Binding an acidic surface poses a chemical problem: its carboxylates must give up water and find new partners, while the nonpolar groups among them must also be covered. The target here, a carrier domain-containing protein from Hyphomicrobiales, presented such a surface to an antibody Fv. All structures and outcomes below were computed, and none was measured in a laboratory.

Target sequence: MPEVLPGDELVAFLVRRIAALTKQDEASIGLETSLVDAGLQSIDAVLLCGEVEDAFQVELDPALIFDHETLGSFAAAVKGLMAA

Starting heavy and light chains: VH: EVQLQESGPSLVKPSQTLSLTCSVTGDGIDRHFVSWIRKFPGNKLEYMGYIKRSGRTNYHPSLKSRISITRDTSKNQHYLQLSSVTTEDTATYYCANRQYEYWGEGTLVTVSA VL: DIVLTQSPATLSVTPGDSVSLSCRASQSVGSLLHWYQQKSHESPRLLIKYLSTRASGIPSRFSGSGSGTDFTLSINSVETEDFGMYFCQQNESRQKTFGGGTKLEIK

Predicted complex (target, then binder):
């Protein structure tokens, strides 16, 4: 239902924060990126969710991030929560 | 109809604790997720903190030693406490919903001896 | 802290004029920049979220633009109901900040 596109403000934020947390270039991270394969550790997931919550005024269970195979799938779930 | 309304004393003495209540009514918003913002004389707005649906809070770092945000879900009320106030805490205090689309009318609190 | 500097501090116009209000950030905030209106004796009202998206019920004469550190709120053909204060606000950092505001007043 919620649509997620490249350049979406949530996607852009996630790319910046994941790149910082995993010490990668932002260009290497996109909608298809596997969050586990990118090297996002459990502590990083908690930090990322906290940052998303503050920036987008949404409440996330950190486990949600690992319920999704890709950045794009996670972003879509977050957008659904933002709309609620 | 969504409505947020702040209430509490309009005058507080320095060194005391400022205590305000935000009452939240209406469908279509998360009544458990409320933010607090204040506006100083001279039109400066300051984000203070919020409480999430789970009850977890996030506070502006400059206030974290003095602020407490709590709620009573059975009454649809949220509470702001700011301890050790000074005249610099004189401001109009607002509560707002998660998306900042609905704000209370605001309540002016003057801190004066 | 990310400082948001709004200019001009006061803008005096006649209804029907088109205006631009500036907000400059001390460091990049991406597109996480929002605009609020506050009329006398009223609460702030969300106008524009995430750089350019109008909040529900906001007339199309309001638009936002910009990128990174330079942002503009444009009001096409100002109406009498538009006079008041305008604030920008950023959520890029956890320490959210507001600009100092621009007062839009009748000439």
């Amino acid at each position: 239902m919620p649509e997620v596109l490249p350049g979406d403000e949530l996607v852009a934020f996630l790319v910046r924060r994941i790149a910082a947390l995993t010490k990668q270039d932002e260009a290497s991270i996109g909608l298809e990126t596997s969050l586990v394969d990118a090297g996002l550790q459990s502590i990083d997931a908690v930090l990322l969710c906290g940052e998303v919550e503050d920036a987008f005024q949404v409440e996330l269970d950190p486990a949600l991030i690992f319920d999704h195979e890709t950045l794009g799938s996670f972003a879509a779930a977050v957008k659904g929560l933002m709309a609620a | 109809e969504v409505q947020l309304q702040e209430s509490g004393p309009s005058l507080v003495k320095p060194s005391q604790t400022l205590s305000l209540t935000c009452s939240v009514t209406g469908d279509g918003i998360d009544r458990h997720f409320v933010s607090w913002i204040r506006k100083f004389p001279g039109n400066k707005l300051e984000y203070m903190g919020y409480i999430k649906r789970s009850g977890r809070t996030n506070y502006h770092p400059s206030l974290k030693s003095r602020i407490s945000i709590t709620r009573d879900t059975s009454k649809n009320q949220h509470y702001l406490q700011l301890s050790s106030v000074t005249t610099e805490d004189t401001a109009t205090y607002y509560c707002a919903n998660r998306q900042y689309e609905y704000w209370g009318e605001g309540t002016l609190v003057t801190v004066s001896a | 802290d990310i400082v948001l500097t709004q200019s001009p501090a006061t803008l005096s116009v006649t209804p029907g004029d088109s205006v631009s209000l500036s907000c400059r950030a001390s460091q990049s905030v991406g597109s996480l920049l929002h605009w609020y209106q506050q009329k006398s004796h009223e609460s702030p009202r969300l106008l524009i979220k995430y750089l350019s998206t109008r909040a529900s019920g906001i007339p199309s004469r309001f638009s936002g633009s910009g990128s990174g550190t330079d942002f503009t709120l444009s009001i096409n053909s100002v109406e009498t109901e538009d006079f008041g204060m305008y604030f920008c606000q950023q959520n890029e950092s956890r320490q959210k900040t507001f600009g100092g505001g621009t007062k839009l007043e009748i000439k």

Numbering runs sequentially along each chain, without an antibody scheme. Antibody residues are marked heavy or light, and the rest belong to the target. The site centred on a helix carrying Glu53, Asp54, Ala55 and Phe56, and the following loop of Gln57, Val58 and Glu59. Glu9, Phe13 and Arg16 lay on a neighbouring helix.

## Trial 1: Heavy 56 and 98, light 91

The binder with heavy Arg56 to His, heavy Arg98 to His and light Asn91 to Ile was expected to bind less avidly than the starting design. Heavy Arg56 had formed salt bridges with Glu53 and Glu59, heavy Arg98 had hydrogen-bonded to the backbone of Gln57, Met82 and Ala84, and light Asn91 to that of Ala55. Histidine is shorter than arginine and mostly neutral, and isoleucine's side chain cannot hydrogen-bond. The variant could not be placed reliably, and no single mutation could be blamed.

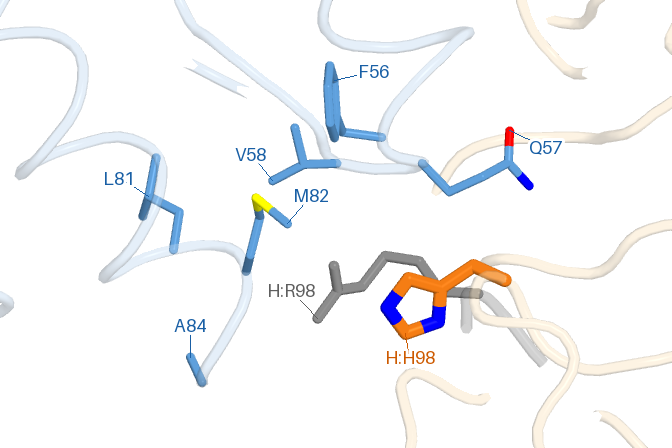
Heavy Arg98 to His near Gln57, Met82 and Ala84, with the old side chain gray, the new one orange and target residues blue. Each close-up shows one of several predicted models, with close polar atoms joined by dashes; only those that persist from model to model count as bonds in the text.

## Trial 2: Heavy 100, light 50 and 92

Heavy Tyr100 to Asn, light Tyr50 to Asn and light Glu92 to Trp gave a far weaker predicted binder. Heavy Tyr100 had hydrogen-bonded to Gln57, light Tyr50 had rested against Glu9 and Phe56, and light Glu92 had paired with Arg16. Removing both rings and the charge together may have cost too much, although no dependable structure emerged to show this.

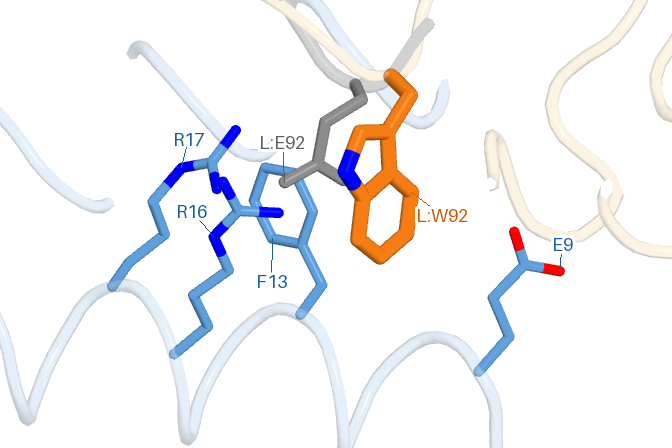
Light Glu92 to Trp beside Glu9, Phe13, Arg16 and Arg17.

## Trial 3: Heavy 98

With heavy Arg98 to Tyr alone, the binder appeared in the prediction to bind less tightly. Its placement was uncertain. As with histidine, a rigid ring in CDR-H3 may have fitted poorly where a flexible chain had reached between Gln57 and the target's C terminus.

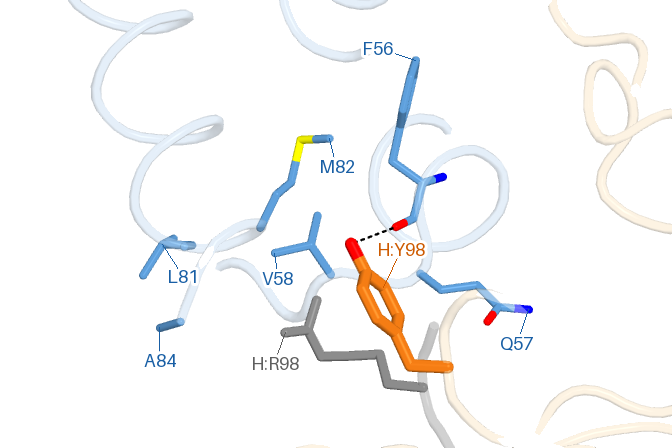
Heavy Arg98 to Tyr near Gln57, Met82 and Ala84.

## Trial 4: Light 96

The light Lys96 to Asn mutant looked like a large step backward in predicted binding. This CDR-L3 lysine had hydrogen-bonded to Gln57 and the backbone of Asp54. Asparagine is polar but much shorter, so lost reach was a possible cause, though the complex was too uncertain to confirm it.

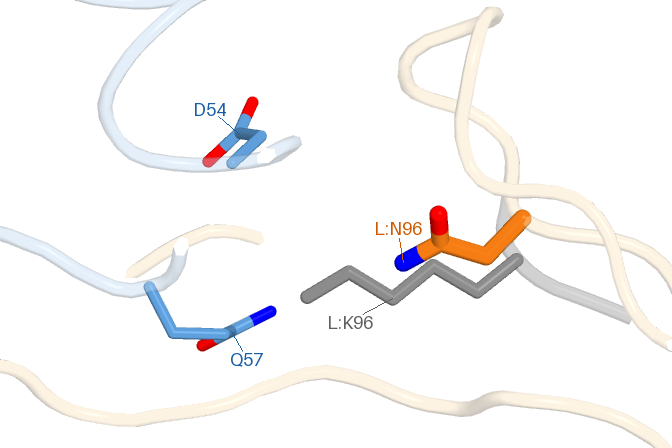
Light Lys96 to Asn beside Asp54 and Gln57.

## Trial 5: Heavy 54 and 56

Heavy Ser54 to His and heavy Arg56 to Lys together compromised predicted affinity. In CDR-H2, the serine had held Glu59 through both its backbone and its hydroxyl, and the arginine had bridged Glu53 and Glu59. Lysine preserved the charge, so histidine's bulk or the missing guanidinium might have been responsible. No reliable structure was available to distinguish them.

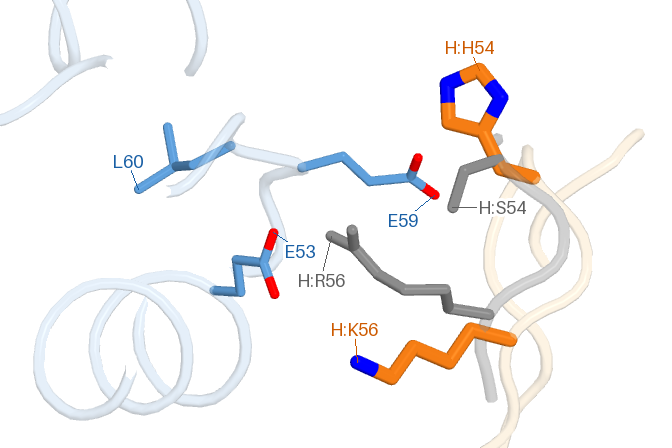
Heavy Ser54 to His and heavy Arg56 to Lys near Glu53, Glu59 and Leu60.

## Trial 6: Heavy 35

For heavy Ser35 to Tyr, predicted binding went down sharply. The serine, at the base of CDR-H1, had hydrogen-bonded to Gln57, which several other antibody side chains also surrounded. The variant found no convincing position on the target, perhaps because that space could not hold a phenol ring.

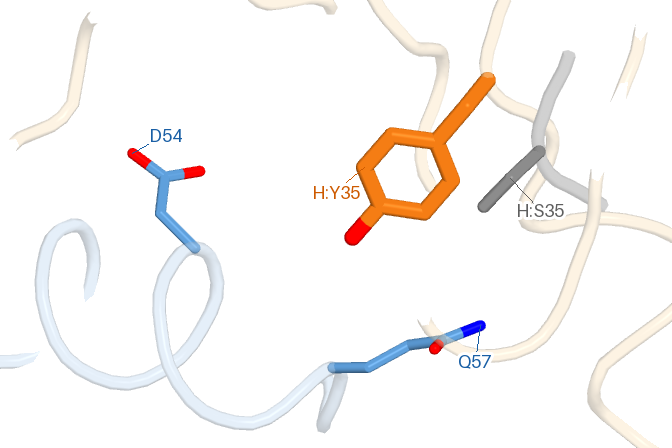
Heavy Ser35 to Tyr beside Asp54 and Gln57.

## Trial 7: Heavy 56

The binder with heavy Arg56 to Gly was expected to bind less avidly than the best design so far, still the starting one. Glycine replaced neither salt bridge to Glu53 and Glu59. Heavy Ser35 also lost its bond to Gln57, and heavy Arg98 its bonds to Met82 and Ala84, while light Leu32 gained contact with Glu9. Lost charge and a looser loop could both have contributed.

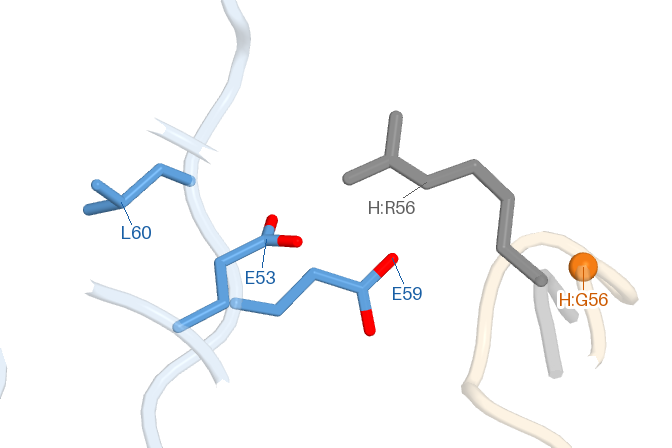
Heavy Arg56 to Gly near Glu53, Glu59 and Leu60.

## Trial 8: Heavy 53

Heavy Arg53 to Pro gave a stronger predicted binder and was carried forward. The arginine had bonded to Glu59 only through its backbone. Proline, which lacks an amide hydrogen, lay against Glu59 instead, and heavy Arg56 now did so too. The ring may have stiffened CDR-H2 in a useful shape, outweighing the lost hydrogen bonds from heavy Ser35 and light Lys96 to Gln57.

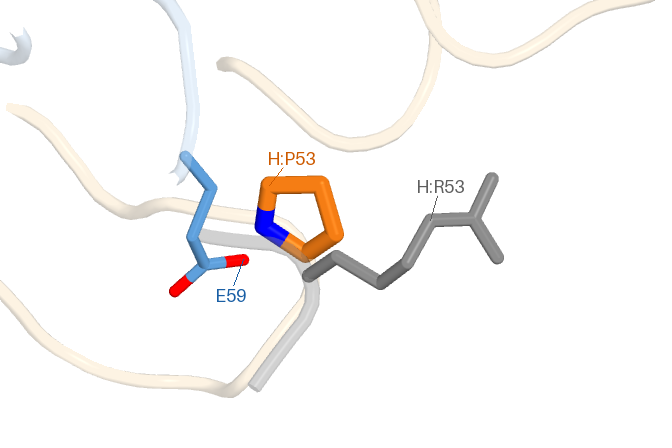
Heavy Arg53 to Pro beside Glu59.

## Trial 9: Heavy 52, light 94 and 96

With heavy Lys52 to Asn, light Arg94 to Asn and light Lys96 to His, the modelled binder appeared to bind less tightly. Heavy Lys52 had paired with Glu53, light Arg94 with Asp54, and light Lys96 had bonded to the Asp54 backbone. None of the replacements kept a stable contact. The pose shifted, with new light-chain hydrogen bonds to Val4 and Glu9, which apparently could not compensate for the positive charge withdrawn from the acidic helix.

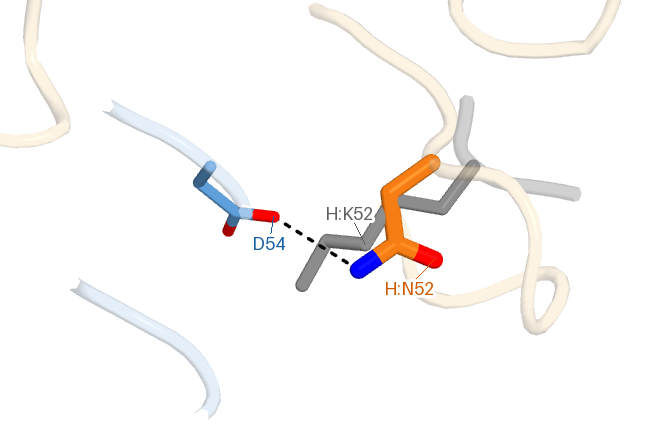
Heavy Lys52 to Asn with Asp54, the old binder laid onto the new pose.

## Trial 10: Heavy 58

The heavy Asn58 to Arg mutant looked like an improvement in predicted binding and was retained. At the edge of CDR-H2, a neutral hydrogen bond to Asp54 became a salt bridge, and light Lys96 also settled against that aspartate. Asp54 already paired with light Arg94, but this acidic patch seemed to welcome another cation.

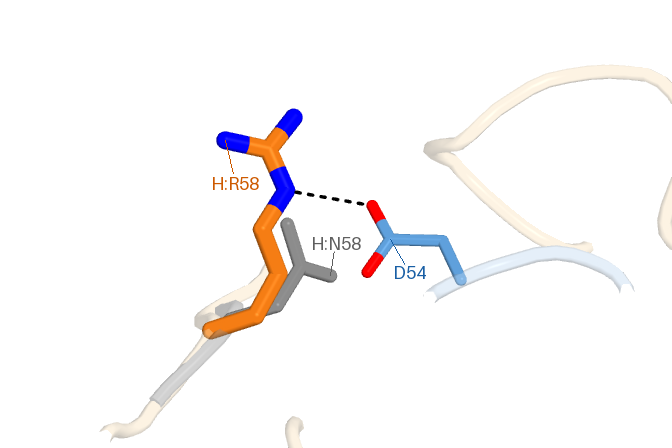
Heavy Asn58 to Arg beside Asp54.

## Trial 11: Light 32

The light Leu32 to Ile mutation reduced predicted affinity. In CDR-L1, leucine had covered both Phe13 and Phe56, whereas isoleucine touched only Phe56. Heavy Tyr50 also lost contacts with Asp54 and the Glu53 backbone. Since the two side chains are isomers, shape probably mattered: isoleucine branches nearer the backbone and spreads less at its tip.

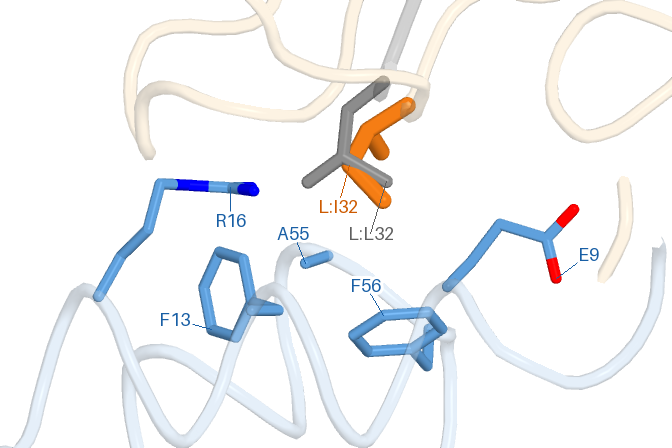
Light Leu32 to Ile near Phe13, Ala55 and Phe56.

## Trial 12: Heavy 33

For heavy Phe33 to Glu, predicted binding fell steeply. The CDR-H1 ring had lain against Gln57 and Val58, and the variant could not be positioned with confidence. Glutamate presumably both removed this nonpolar cover and brought negative charge close to Glu53 and Glu59.

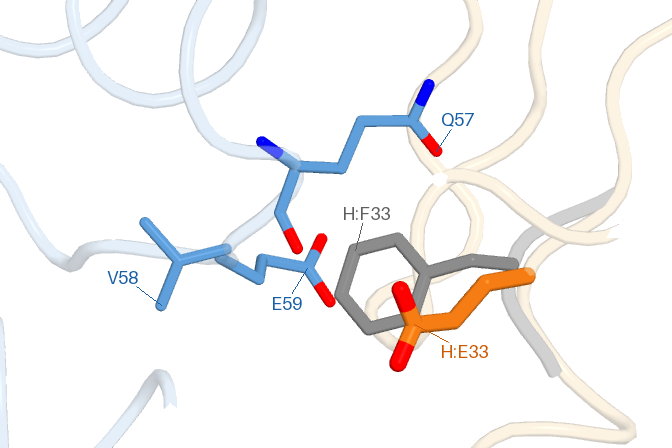
Heavy Phe33 to Glu near Gln57, Val58 and Glu59, the variant laid onto the earlier design's pose.

## Trial 13: Heavy 100, light 50 and 91

The binder with heavy Tyr100 to Glu, light Tyr50 to Pro and light Asn91 to Asp was expected to bind about as avidly as the best design so far. Heavy Tyr100 had by then only grazed Gln57, whereas glutamate hydrogen-bonded to it, as did heavy Tyr47 and the heavy Gln99 backbone. Light Pro50 gave up the contacts with Glu9 and Phe56, and light Asp91 lost the bond to Ala55. Gains and losses may have cancelled, and the mutations were not kept.

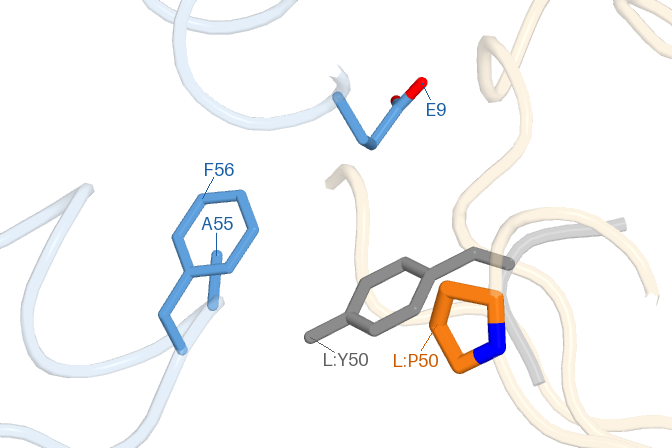
Light Tyr50 to Pro near Glu9, Ala55 and Phe56.

## Trial 14: Heavy 32 and light 55

Heavy His32 to Tyr and light Ala55 to Met gave a stronger predicted binder, and both were carried forward. Neither position, in CDR-H1 and CDR-L2 respectively, touched the target consistently before or after, and light Lys96 lost its packing against Asp54. The contacts therefore did not explain the gain.

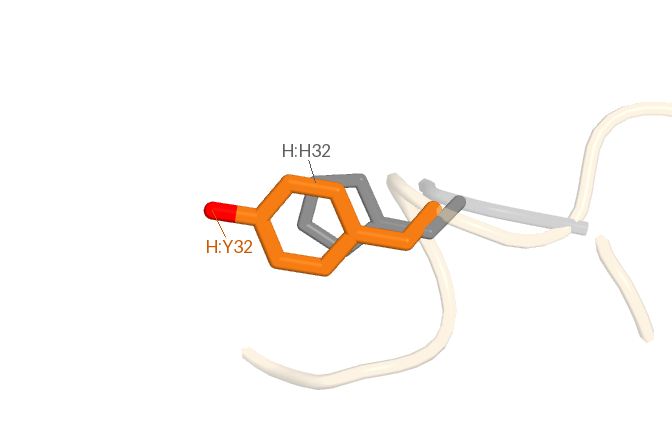
Heavy His32 to Tyr, with no target residue close enough to be drawn.

## Trial 15: Light 91

With light Asn91 to Ser, the modelled binder appeared to bind about as tightly, and the mutation was set aside. The shorter serine lost the hydrogen bond to the Ala55 backbone and only brushed that residue. Elsewhere, heavy Arg98 released Ala84 and paired with Glu3, although heavy Asp30 approached the same acid. As in the aspartate variant, the Ala55 bond seemed dispensable.

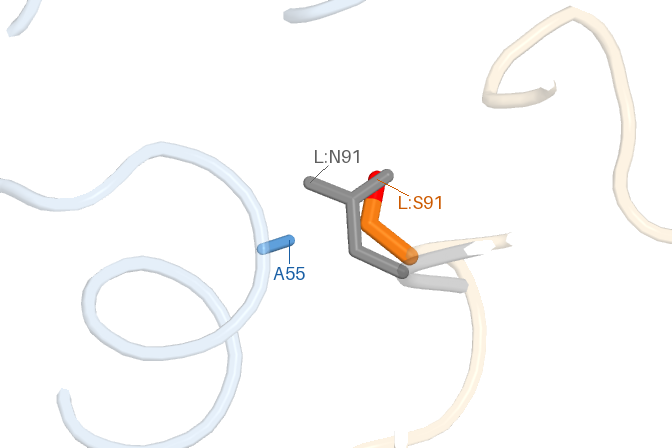
Light Asn91 to Ser beside Ala55.

## Trial 16: Heavy 98, light 51 and 96

The mutant combining heavy Arg98 to Met, light Leu51 to Ala and light Lys96 to Gln looked like an improvement in predicted binding and was kept. Heavy Met98 abandoned the bonds to Gln57, Met82 and Ala84 and just grazed Met1 and Pro2. Light Gln96 lost the Asp54 bond, and light position 51 remained out of contact. Heavy Arg56 gave up both salt bridges, but heavy Lys52 gained one with Glu59, and light Lys49 and Tyr50 closed against Val4.

This rearrangement may explain the gain, which could not be assigned to one mutation. In this combination neither replaced charge was essential, perhaps because methionine and glutamine retained the length and flexibility that earlier substitutes lacked.

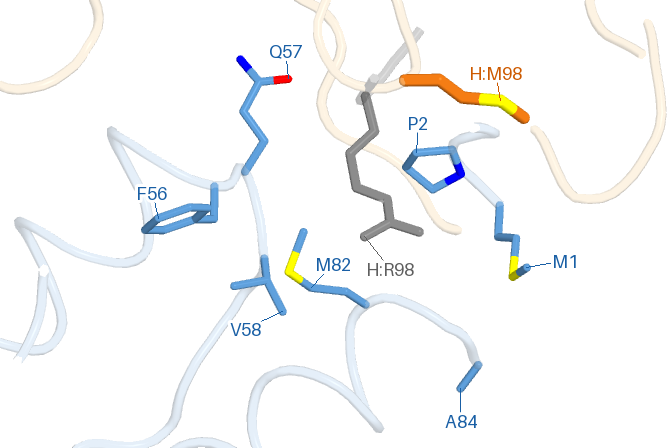
Heavy Arg98 to Met near Met1, Pro2, Gln57 and Met82.

## What the predictions favor

The design from trial 16 was the best overall, with a confidently modelled interface and far stronger predicted binding than the start. It carried heavy Tyr32, Pro53, Arg58 and Met98, and light Ala51, Met55 and Gln96.

Final heavy and light chains: VH: EVQLQESGPSLVKPSQTLSLTCSVTGDGIDRYFVSWIRKFPGNKLEYMGYIKPSGRTRYHPSLKSRISITRDTSKNQHYLQLSSVTTEDTATYYCANMQYEYWGEGTLVTVSA VL: DIVLTQSPATLSVTPGDSVSLSCRASQSVGSLLHWYQQKSHESPRLLIKYASTRMSGIPSRFSGSGSGTDFTLSINSVETEDFGMYFCQQNESRQQTFGGGTKLEIK

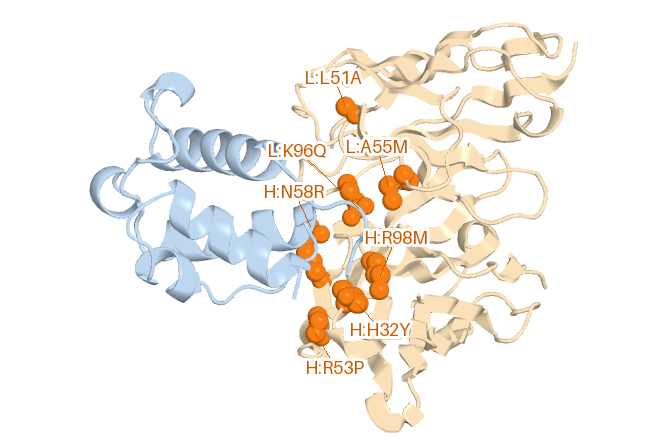
The whole final complex, with the target pale blue, the binder pale orange and side chains that differ from the start as orange spheres.

The predictions favored long cations facing the acids: heavy Arg58 and light Arg94 at Asp54, and heavy Lys52 between Glu53 and Glu59. Heavy Arg56 helped early but ended without a contact. Heavy Pro53 suited CDR-H2, while small hydroxyls at heavy 54 and 35 bonded to Glu59 and Gln57. Nonpolar cover came from heavy Phe33 over Gln57 and Val58, and from light Leu32 over Phe13 and Phe56, with light Glu92 pairing with nearby Arg16. In the final model, heavy Tyr32 and light Tyr50 and Met55 also engaged the target's N-terminal segment, although none was tested alone.

The predictions argued against an acid at heavy 33, a large ring at heavy 35 or 98, isoleucine at light 32, asparagine at light 96, and stripping the cations that faced Glu53 and Asp54.